# Mutating an antibody against a histidine triad nucleotide-binding protein

Our target is a bacterial histidine triad nucleotide-binding protein: MNDSLFTKIRKGEIPGNIVYQDELCFAIEDIAPQAPIHILIIPIKEIEKVSDTSEEDINLLGHLLHVSKKIAQDHNLDNSYRLIINNGAKAGQTVFHIHVHLLGGKSLEWHPA

Our starting antibody Fv, numbered sequentially along each chain: VH: DVQLQESGPSLVKPSQTLSLTCSVTGDSFRVSVLSWIRKFPGNRLEYMGYVLADGNAYYNPSLKSRISITRDTSKNQYYLDLNSVTTEDTATYYCANNNLNYWGQGTLVTVSA VL: DIVLTQSPATLSVTPGNSVSLSCRASQSIGNRLHWYQQKSHESPRLLIKYASFLMSGIPSRFSGSGSGTDFTLSINSVETEDFGMYFCQQSINSLYTFGGGTKLEIK

Predicted structure:
Amino acid sequence: MNDSLFTKIRKGEIPGNIVYQDELCFAIEDIAPQAPIHILIIPIKEIEKVSDTSEEDINLLGHLLHVSKKIAQDHNLDNSYRLIINNGAKAGQTVFHIHVHLLGGKSLEWHPA
Amino acid sequence: DVQLQESGPSLVKPSQTLSLTCSVTGDSFRVSVLSWIRKFPGNRLEYMGYVLADGNAYYNPSLKSRISITRDTSKNQYYLDLNSVTTEDTATYYCANNNLNYWGQGTLVTVSA
Amino acid sequence: DIVLTQSPATLSVTPGNSVSLSCRASQSIGNRLHWYQQKSHESPRLLIKYASFLMSGIPSRFSGSGSGTDFTLSINSVETEDFGMYFCQQSINSLYTFGGGTKLEIK
């Protein structure tokens, strides 16, 4: 049983900058930021993809968005940020542990695909 | 809005344990990860470590054998213990959130016989 | 440890003039460089996060630039309240380190 990359960062087994943690999730800085502020919000529960969640996970998913809002507020993003969740390798997911990308700190062009 | 305040003794004798408390009031969401930093005479800042919401801590390797950072979630208090102090531990000690955007006022601790 | 070297150690300036403060990292830290101001008898105050993002409540005369290893804090038209110590700090990993500081003083 191997912990995900994100779980290893949370446990301190590999380097990462943890900027938030509660009983359900934690947040880290992305190592290759795509905006001045690029933070990943990650459930402690290891679920590979959003498509793998069940009704039991509805409150967890809502919590991730709520924490994303609070982190954005803490970084003075003034309600101007983008949240991205990639589901599956063809949609750009490279770590199979659910994570929300929070991007902000600049104007973000509309490019849905 | 969050406020952090350090408290504890201002004078500690060599070989004793330096023990400080950080009290957090206001929006504690912003202090889910609590850090300790010290500033030596001569303006050198040293990051000491942090504690996560689940009680796990990271310590600066130079201090790892002597340091403990803990928390009491029911009191919104965080603790720094530094064992076996010497005069080289004389510094102003700060608590801050892990993003280092909210700092306490700082407390000077002098280690002297 | 990632070493941050700040220069100059002291910068004397007449109010109204502009200045730039340098921070150089011993290895690439991307945009994980942050700037703090510390006045006498105060705790550090975060000015700039992620090299260039100005924090709320910080005057627009402050700006930051750079990436990788070379970073600059600029103060356009220095005011008397700007005098004090300035520190850079990196957060690429859990062992944060700080630069040695630049003292901004009145000329």

The structures and binding effects we discuss, however plausible, are computed rather than measured.

## Step 1: glutamine in place of heavy Tyr102, asparagine in place of light Ser91

Binding after these mutations is tentatively predicted to be unchanged, so the starting design remains our template, the best so far. Heavy Tyr102 only grazed the target's Asp74. Light Asn91, in CDR-L3, keeps the backbone hydrogen bond to target Asn17 and adds a bond to Glu29, but light Asn31 loses one to target Pro36, perhaps cancelling the gain.

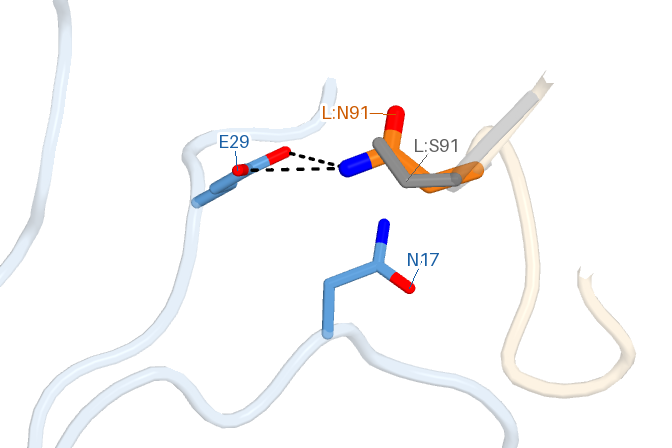
Asparagine (orange) in place of light Ser91 (gray), with target Asn17 and Glu29 (blue). Here and below, any dashes link polar atoms that lie close in one sampled model; the discussion ignores those that don't recur across predictions.

## Step 2: phenylalanine in place of heavy Ala53, arginines in place of heavy Asn98 and Asn99, glycine in place of light Asn93

This variant is predicted to outperform the template and replaces it. In CDR-H3, heavy Arg98 keeps the bond to the target's Ile18 backbone and also reaches Asn17 and Val19. Heavy Arg99 forms a salt bridge with Asp74 on a target helix. Heavy Phe53 spreads from target Gln21 onto Asp22 and Glu23, while light position 93 stays peripheral. Longer reach probably helps, though we cannot credit any one mutation.

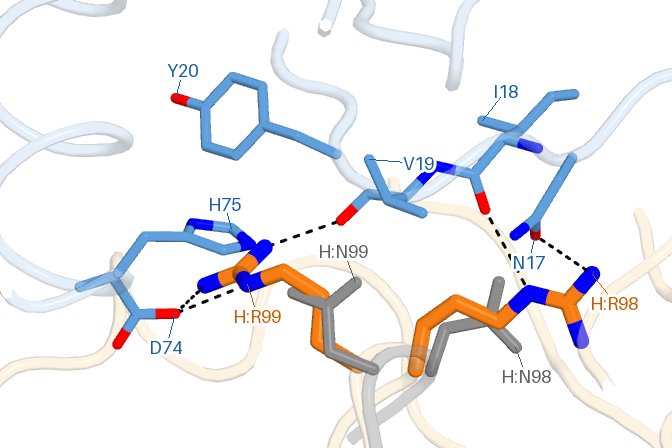
Arginines in place of heavy Asn98 and Asn99, with target Asn17, Ile18, Val19 and Asp74.

## Step 3: phenylalanine in place of heavy Ser32; tryptophan, leucine and asparagine in place of light Tyr50, Phe53 and Met55

The predicted call here is worse. In CDR-L2, light Trp50 meets the target's His75 but loses the tyrosine's hydrogen bond to Glu29, plausibly for want of a hydroxyl. Light Leu53 gives up target Leu77, and light position 55 remains marginal. Heavy Phe32 adds contact with target Asp22, apparently too little to compensate.

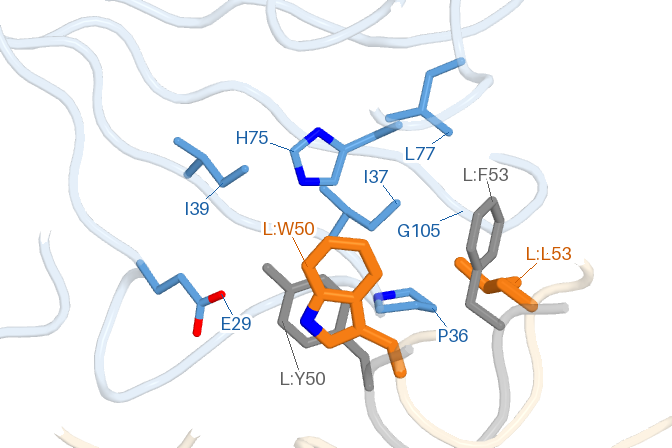
Tryptophan and leucine in place of light Tyr50 and Phe53, with target Glu29, Ile37, His75 and Leu77.

## Step 4: serine, methionine and glycine in place of heavy Val33, Phe53 and Asn101; leucine in place of light Arg32

Against the target, this variant shows a large loss in predicted affinity. It has no reliable bound structure, so we can only note what the old residues did. Light Arg32 formed a salt bridge with target Glu29, which leucine cannot do. Heavy Val33 rested on target Tyr20, heavy Phe53 covered Gln21 through Glu23, and heavy Asn101 bonded to Asp74.

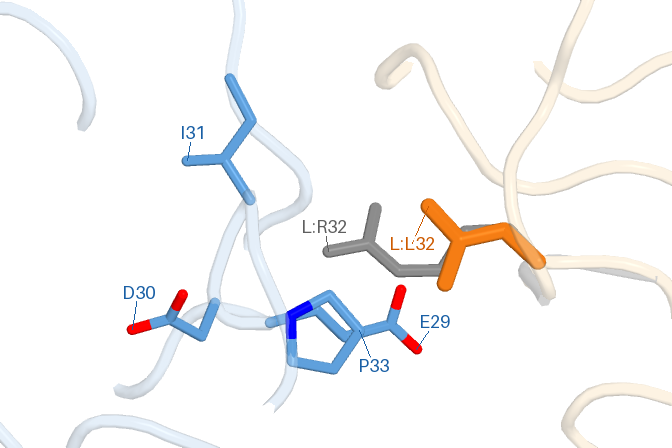
Leucine in place of light Arg32, laid onto the template's pose, with target Glu29 and Asp30.

## Step 5: isoleucine in place of both heavy Val33 and light Phe53

The binder bearing this pair is expected to engage more tightly and becomes the template. In CDR-H1, valine touched only the target's Tyr20; one extra carbon lets heavy Ile33 span Ile18 through Gln21, probably fitting that strand better. Light Ile53 trades target Leu77 for Pro36, and light Lys49 picks up target His75.

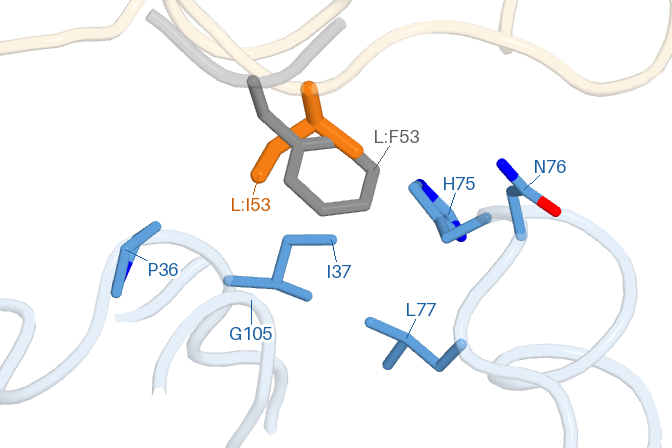
Isoleucine in place of light Phe53, with target Pro36, Ile37 and Leu77.

## Step 6: phenylalanine in place of light Arg32, aspartate in place of light Ser91

Predicted binding is reduced, tentatively. Light Phe32 lies against the target's Glu29 but cannot pair with its charge. Light Asp91 adds a bond to target Asn17, yet brings a negative charge close to that same glutamate. We have likely exchanged attraction for repulsion.

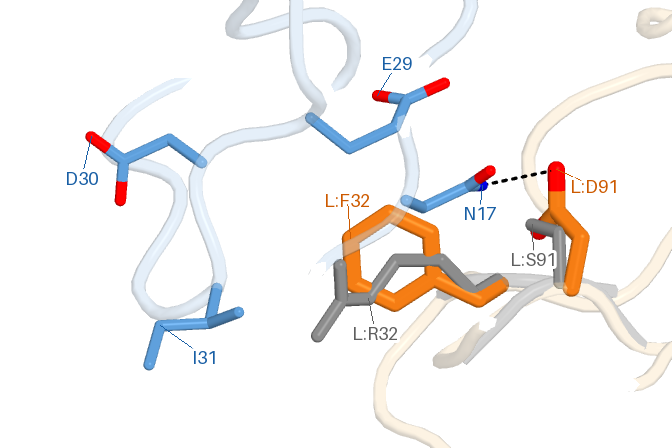
Phenylalanine and aspartate in place of light Arg32 and Ser91, with target Asn17 and Glu29.

## Step 7: glycine in place of heavy Leu52, tyrosine in place of heavy Asn56, asparagine in place of light Gly30

This variant outperforms the template in prediction, and we carry all three mutations forward. Two idle positions find partners: heavy Tyr56, in CDR-H2, lies on the target's Lys11 and Gly12, while light Asn30, in CDR-L1, bonds to the Ile31 backbone and touches Pro33. The wider footprint seems to outweigh losing heavy Leu52's contact with target Ile18 and heavy Asp54's bonds to Gln21.

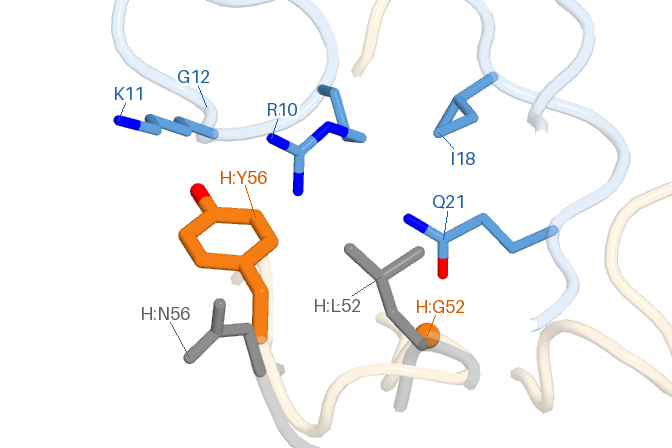
Glycine and tyrosine in place of heavy Leu52 and Asn56, with target Lys11, Gly12, Ile18 and Gln21.

## Step 8: isoleucine in place of light Arg32, histidine in place of light Lys49

The computed verdict is worse. Light Arg32 held the target's Glu29 and the backbones of Asp30 and His38; isoleucine hardly reaches the surface. In the framework, light His49 touches target His75 without lysine's hydrogen bonds. Both sites appear to suit long hydrogen-bond donors.

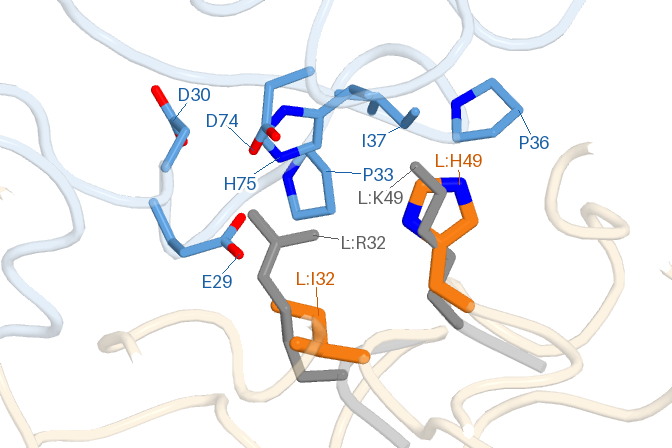
Isoleucine and histidine in place of light Arg32 and Lys49, with target Glu29, Asp30 and His75.

## Step 9: tryptophan in place of heavy Tyr56; glutamine and valine in place of light Asn31 and Ile92

Here we see a large loss in modelled affinity. Heavy Trp56 keeps the tyrosine's contacts and adds a bond to the target's Lys11 backbone. But light Gln31 loses the bond to target Pro36, light Val92 drops faint contacts, and light Asn30 and heavy Arg99 release target Ile31 and His75, respectively. These changes do not fully explain so large a fall.

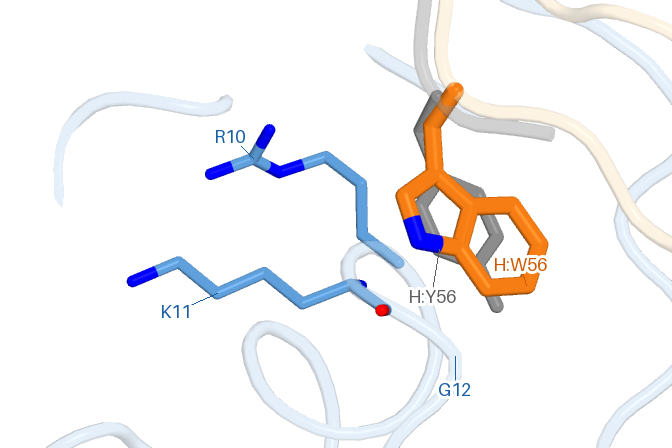
Tryptophan in place of heavy Tyr56, with target Lys11 and Gly12.

## Step 10: serine in place of heavy Phe53, glutamine in place of light Tyr96

This binder is expected to engage less tightly than the template. Heavy Ser53 keeps its backbone bond to the target's Gln21 but uncovers Asp22 and Glu23. Light Gln96 loses the tyrosine's packing and hydrogen bond at target Asn17. Aromatic rings seem useful even against these polar surfaces.

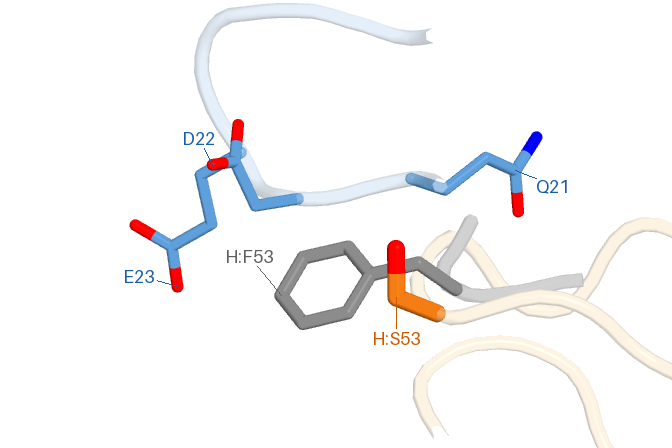
Serine in place of heavy Phe53, with target Gln21, Asp22 and Glu23.

## Step 11: tyrosine in place of heavy Ser32; asparagine, histidine and leucine in place of light Arg32, Lys49 and Ser94

Binding after these mutations is predicted to drop sharply. Heavy Tyr32 and light Leu94 lose the serines' bonds to the target backbone at Gln21 and Gly16, respectively. Light His49 holds target His75's backbone but no longer bonds to its side chain. Light Asn32 only brushes target Glu29, suggesting that polarity without reach is insufficient.

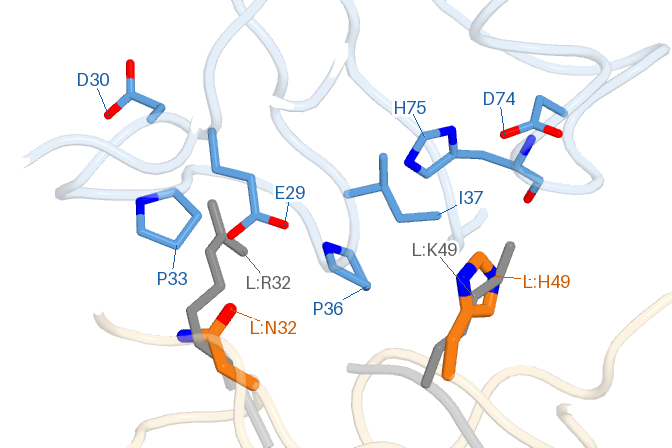
Asparagine and histidine in place of light Arg32 and Lys49, with target Glu29, Asp30 and His75.

## Step 12: alanine and valine in place of heavy Phe29 and Gly52, asparagine in place of light Ser91

This variant falls far short of the template's predicted binding. Heavy Phe29 nestled against the target's Tyr20, Lys70 and Ile71, between strand and helix, and alanine largely vacates that patch. Heavy Val52 meets target Gln21, but neighboring heavy Phe53 loses its bond there. Light Asn91 preserves serine's bond and looked neutral in step 1, so suspicion falls on the heavy chain.

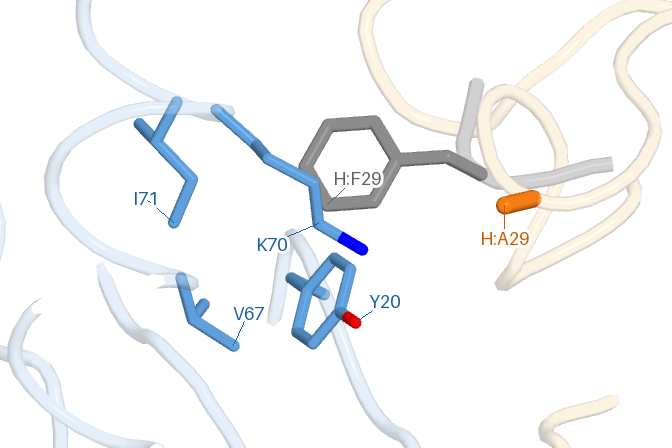
Alanine in place of heavy Phe29, with target Tyr20, Lys70 and Ile71.

## Step 13: proline and glutamine in place of heavy Phe53 and Arg98; histidine and asparagine in place of light Arg32 and Ser94

The prediction comes out far worse. Heavy Pro53, lacking both an aromatic ring and a backbone NH, keeps only packing on the target's Gln21. Heavy Gln98 holds target Ile18 but loses Asn17 and Val19. Light His32 hydrogen-bonds to target Glu29 without a salt bridge, while light Asn94 retains the Gly16 bond. Several losses probably add up.

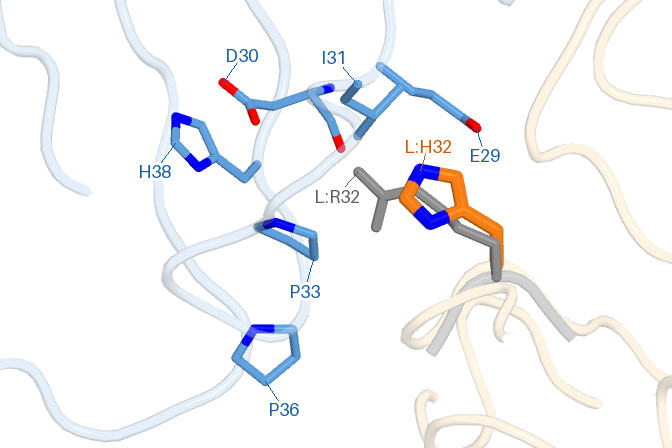
Histidine in place of light Arg32, with target Glu29, Asp30, Pro33 and His38.

## Step 14: serine in place of heavy Arg98; glutamine, isoleucine and asparagine in place of light Lys49, Tyr50 and Ser91

Computed affinity for this variant shows a steep loss. Heavy Ser98 seems too short to grip the target's Asn17 through Val19. Light Gln49 loses the bonds to target His75, and light Ile50 abandons Glu29, Ile37 and His75 for Pro36. Light Asn91's added bond to target Glu29 does not rescue the combination.

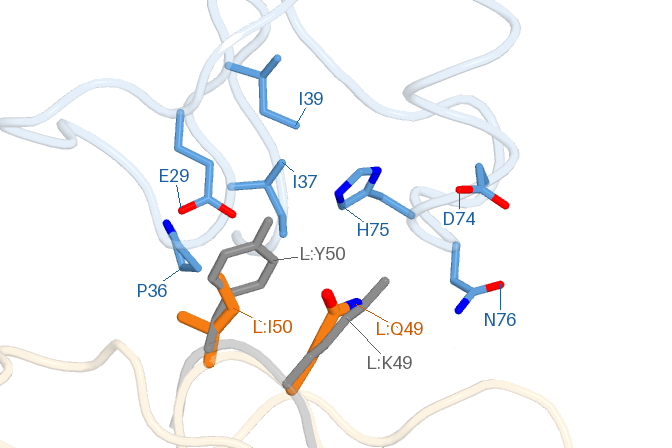
Glutamine and isoleucine in place of light Lys49 and Tyr50, with target Glu29, Pro36, Ile37 and His75.

## Step 15: valine and lysine in place of heavy Ile33 and Arg98; histidine and asparagine in place of light Arg32 and Gly93

The binder bearing these is modelled to engage far less tightly. Heavy Lys98 reproduces arginine's contacts, and light position 93 contributes little either way. Likelier causes are heavy Val33, which loses the target's Ile18 and Val19, and light His32, which forfeits the Glu29 salt bridge and the backbone bonds to Asp30 and His38.

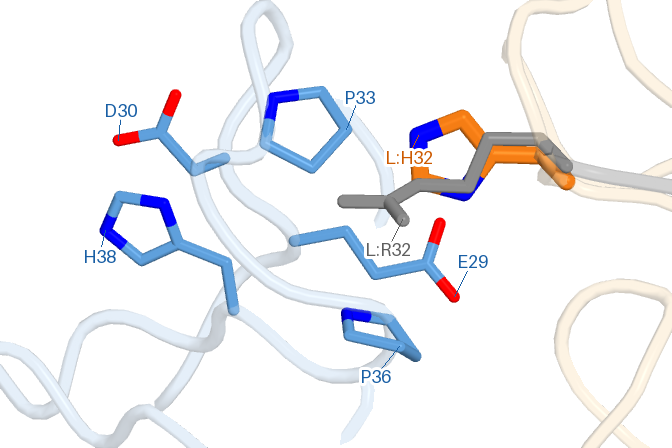
Histidine in place of light Arg32, with target Glu29, Asp30 and His38.

## What this target wants

Our best design is the template from step 7, combining the mutations of steps 2, 5 and 7. It is predicted to bind far better than the start, with a confidently modelled interface.

Its sequence: VH: DVQLQESGPSLVKPSQTLSLTCSVTGDSFRVSILSWIRKFPGNRLEYMGYVGFDGYAYYNPSLKSRISITRDTSKNQYYLDLNSVTTEDTATYYCANRRLNYWGQGTLVTVSA VL: DIVLTQSPATLSVTPGNSVSLSCRASQSINNRLHWYQQKSHESPRLLIKYASILMSGIPSRFSGSGSGTDFTLSINSVETEDFGMYFCQQSIGSLYTFGGGTKLEIK

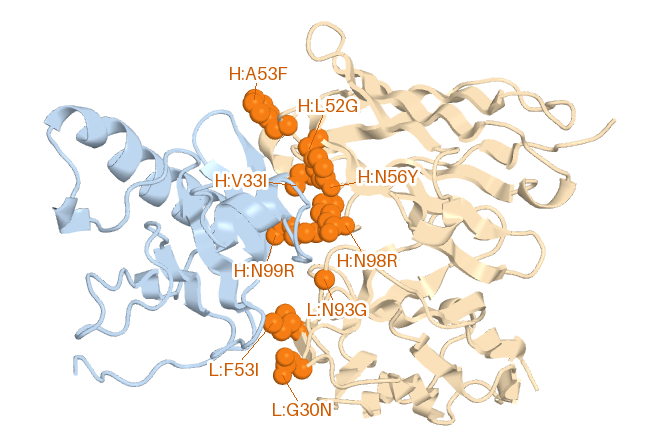
The final complex, target pale blue and binder pale orange, with side chains that differ from the start as orange spheres.

Mutations always came in groups, so individual preferences are inferences. The predictions favor broad coverage of the target from Asn17 to Glu23, using isoleucine at heavy 33, phenylalanine at heavy 53, a long donor such as arginine at heavy 98, and tyrosine at light 96. Heavy Phe29 covers the patch beside target Tyr20, while heavy Tyr56 and light Asn30 extend the edges.

They also favor positive charge facing the target's acids: light Arg32 at Glu29, heavy Arg30 and Arg99 at Asp74, with light Lys49 and Tyr50 holding nearby His75. Small polar residues suit exposed target backbone, as with heavy Ser32, light Asn31 and light Ser94.

They disfavor negative charge near target Glu29, shrinking the aromatic anchors, and trading hydrogen bonds for bulk. Above all, they favor keeping light Arg32: every variant that replaced it is predicted to bind worse.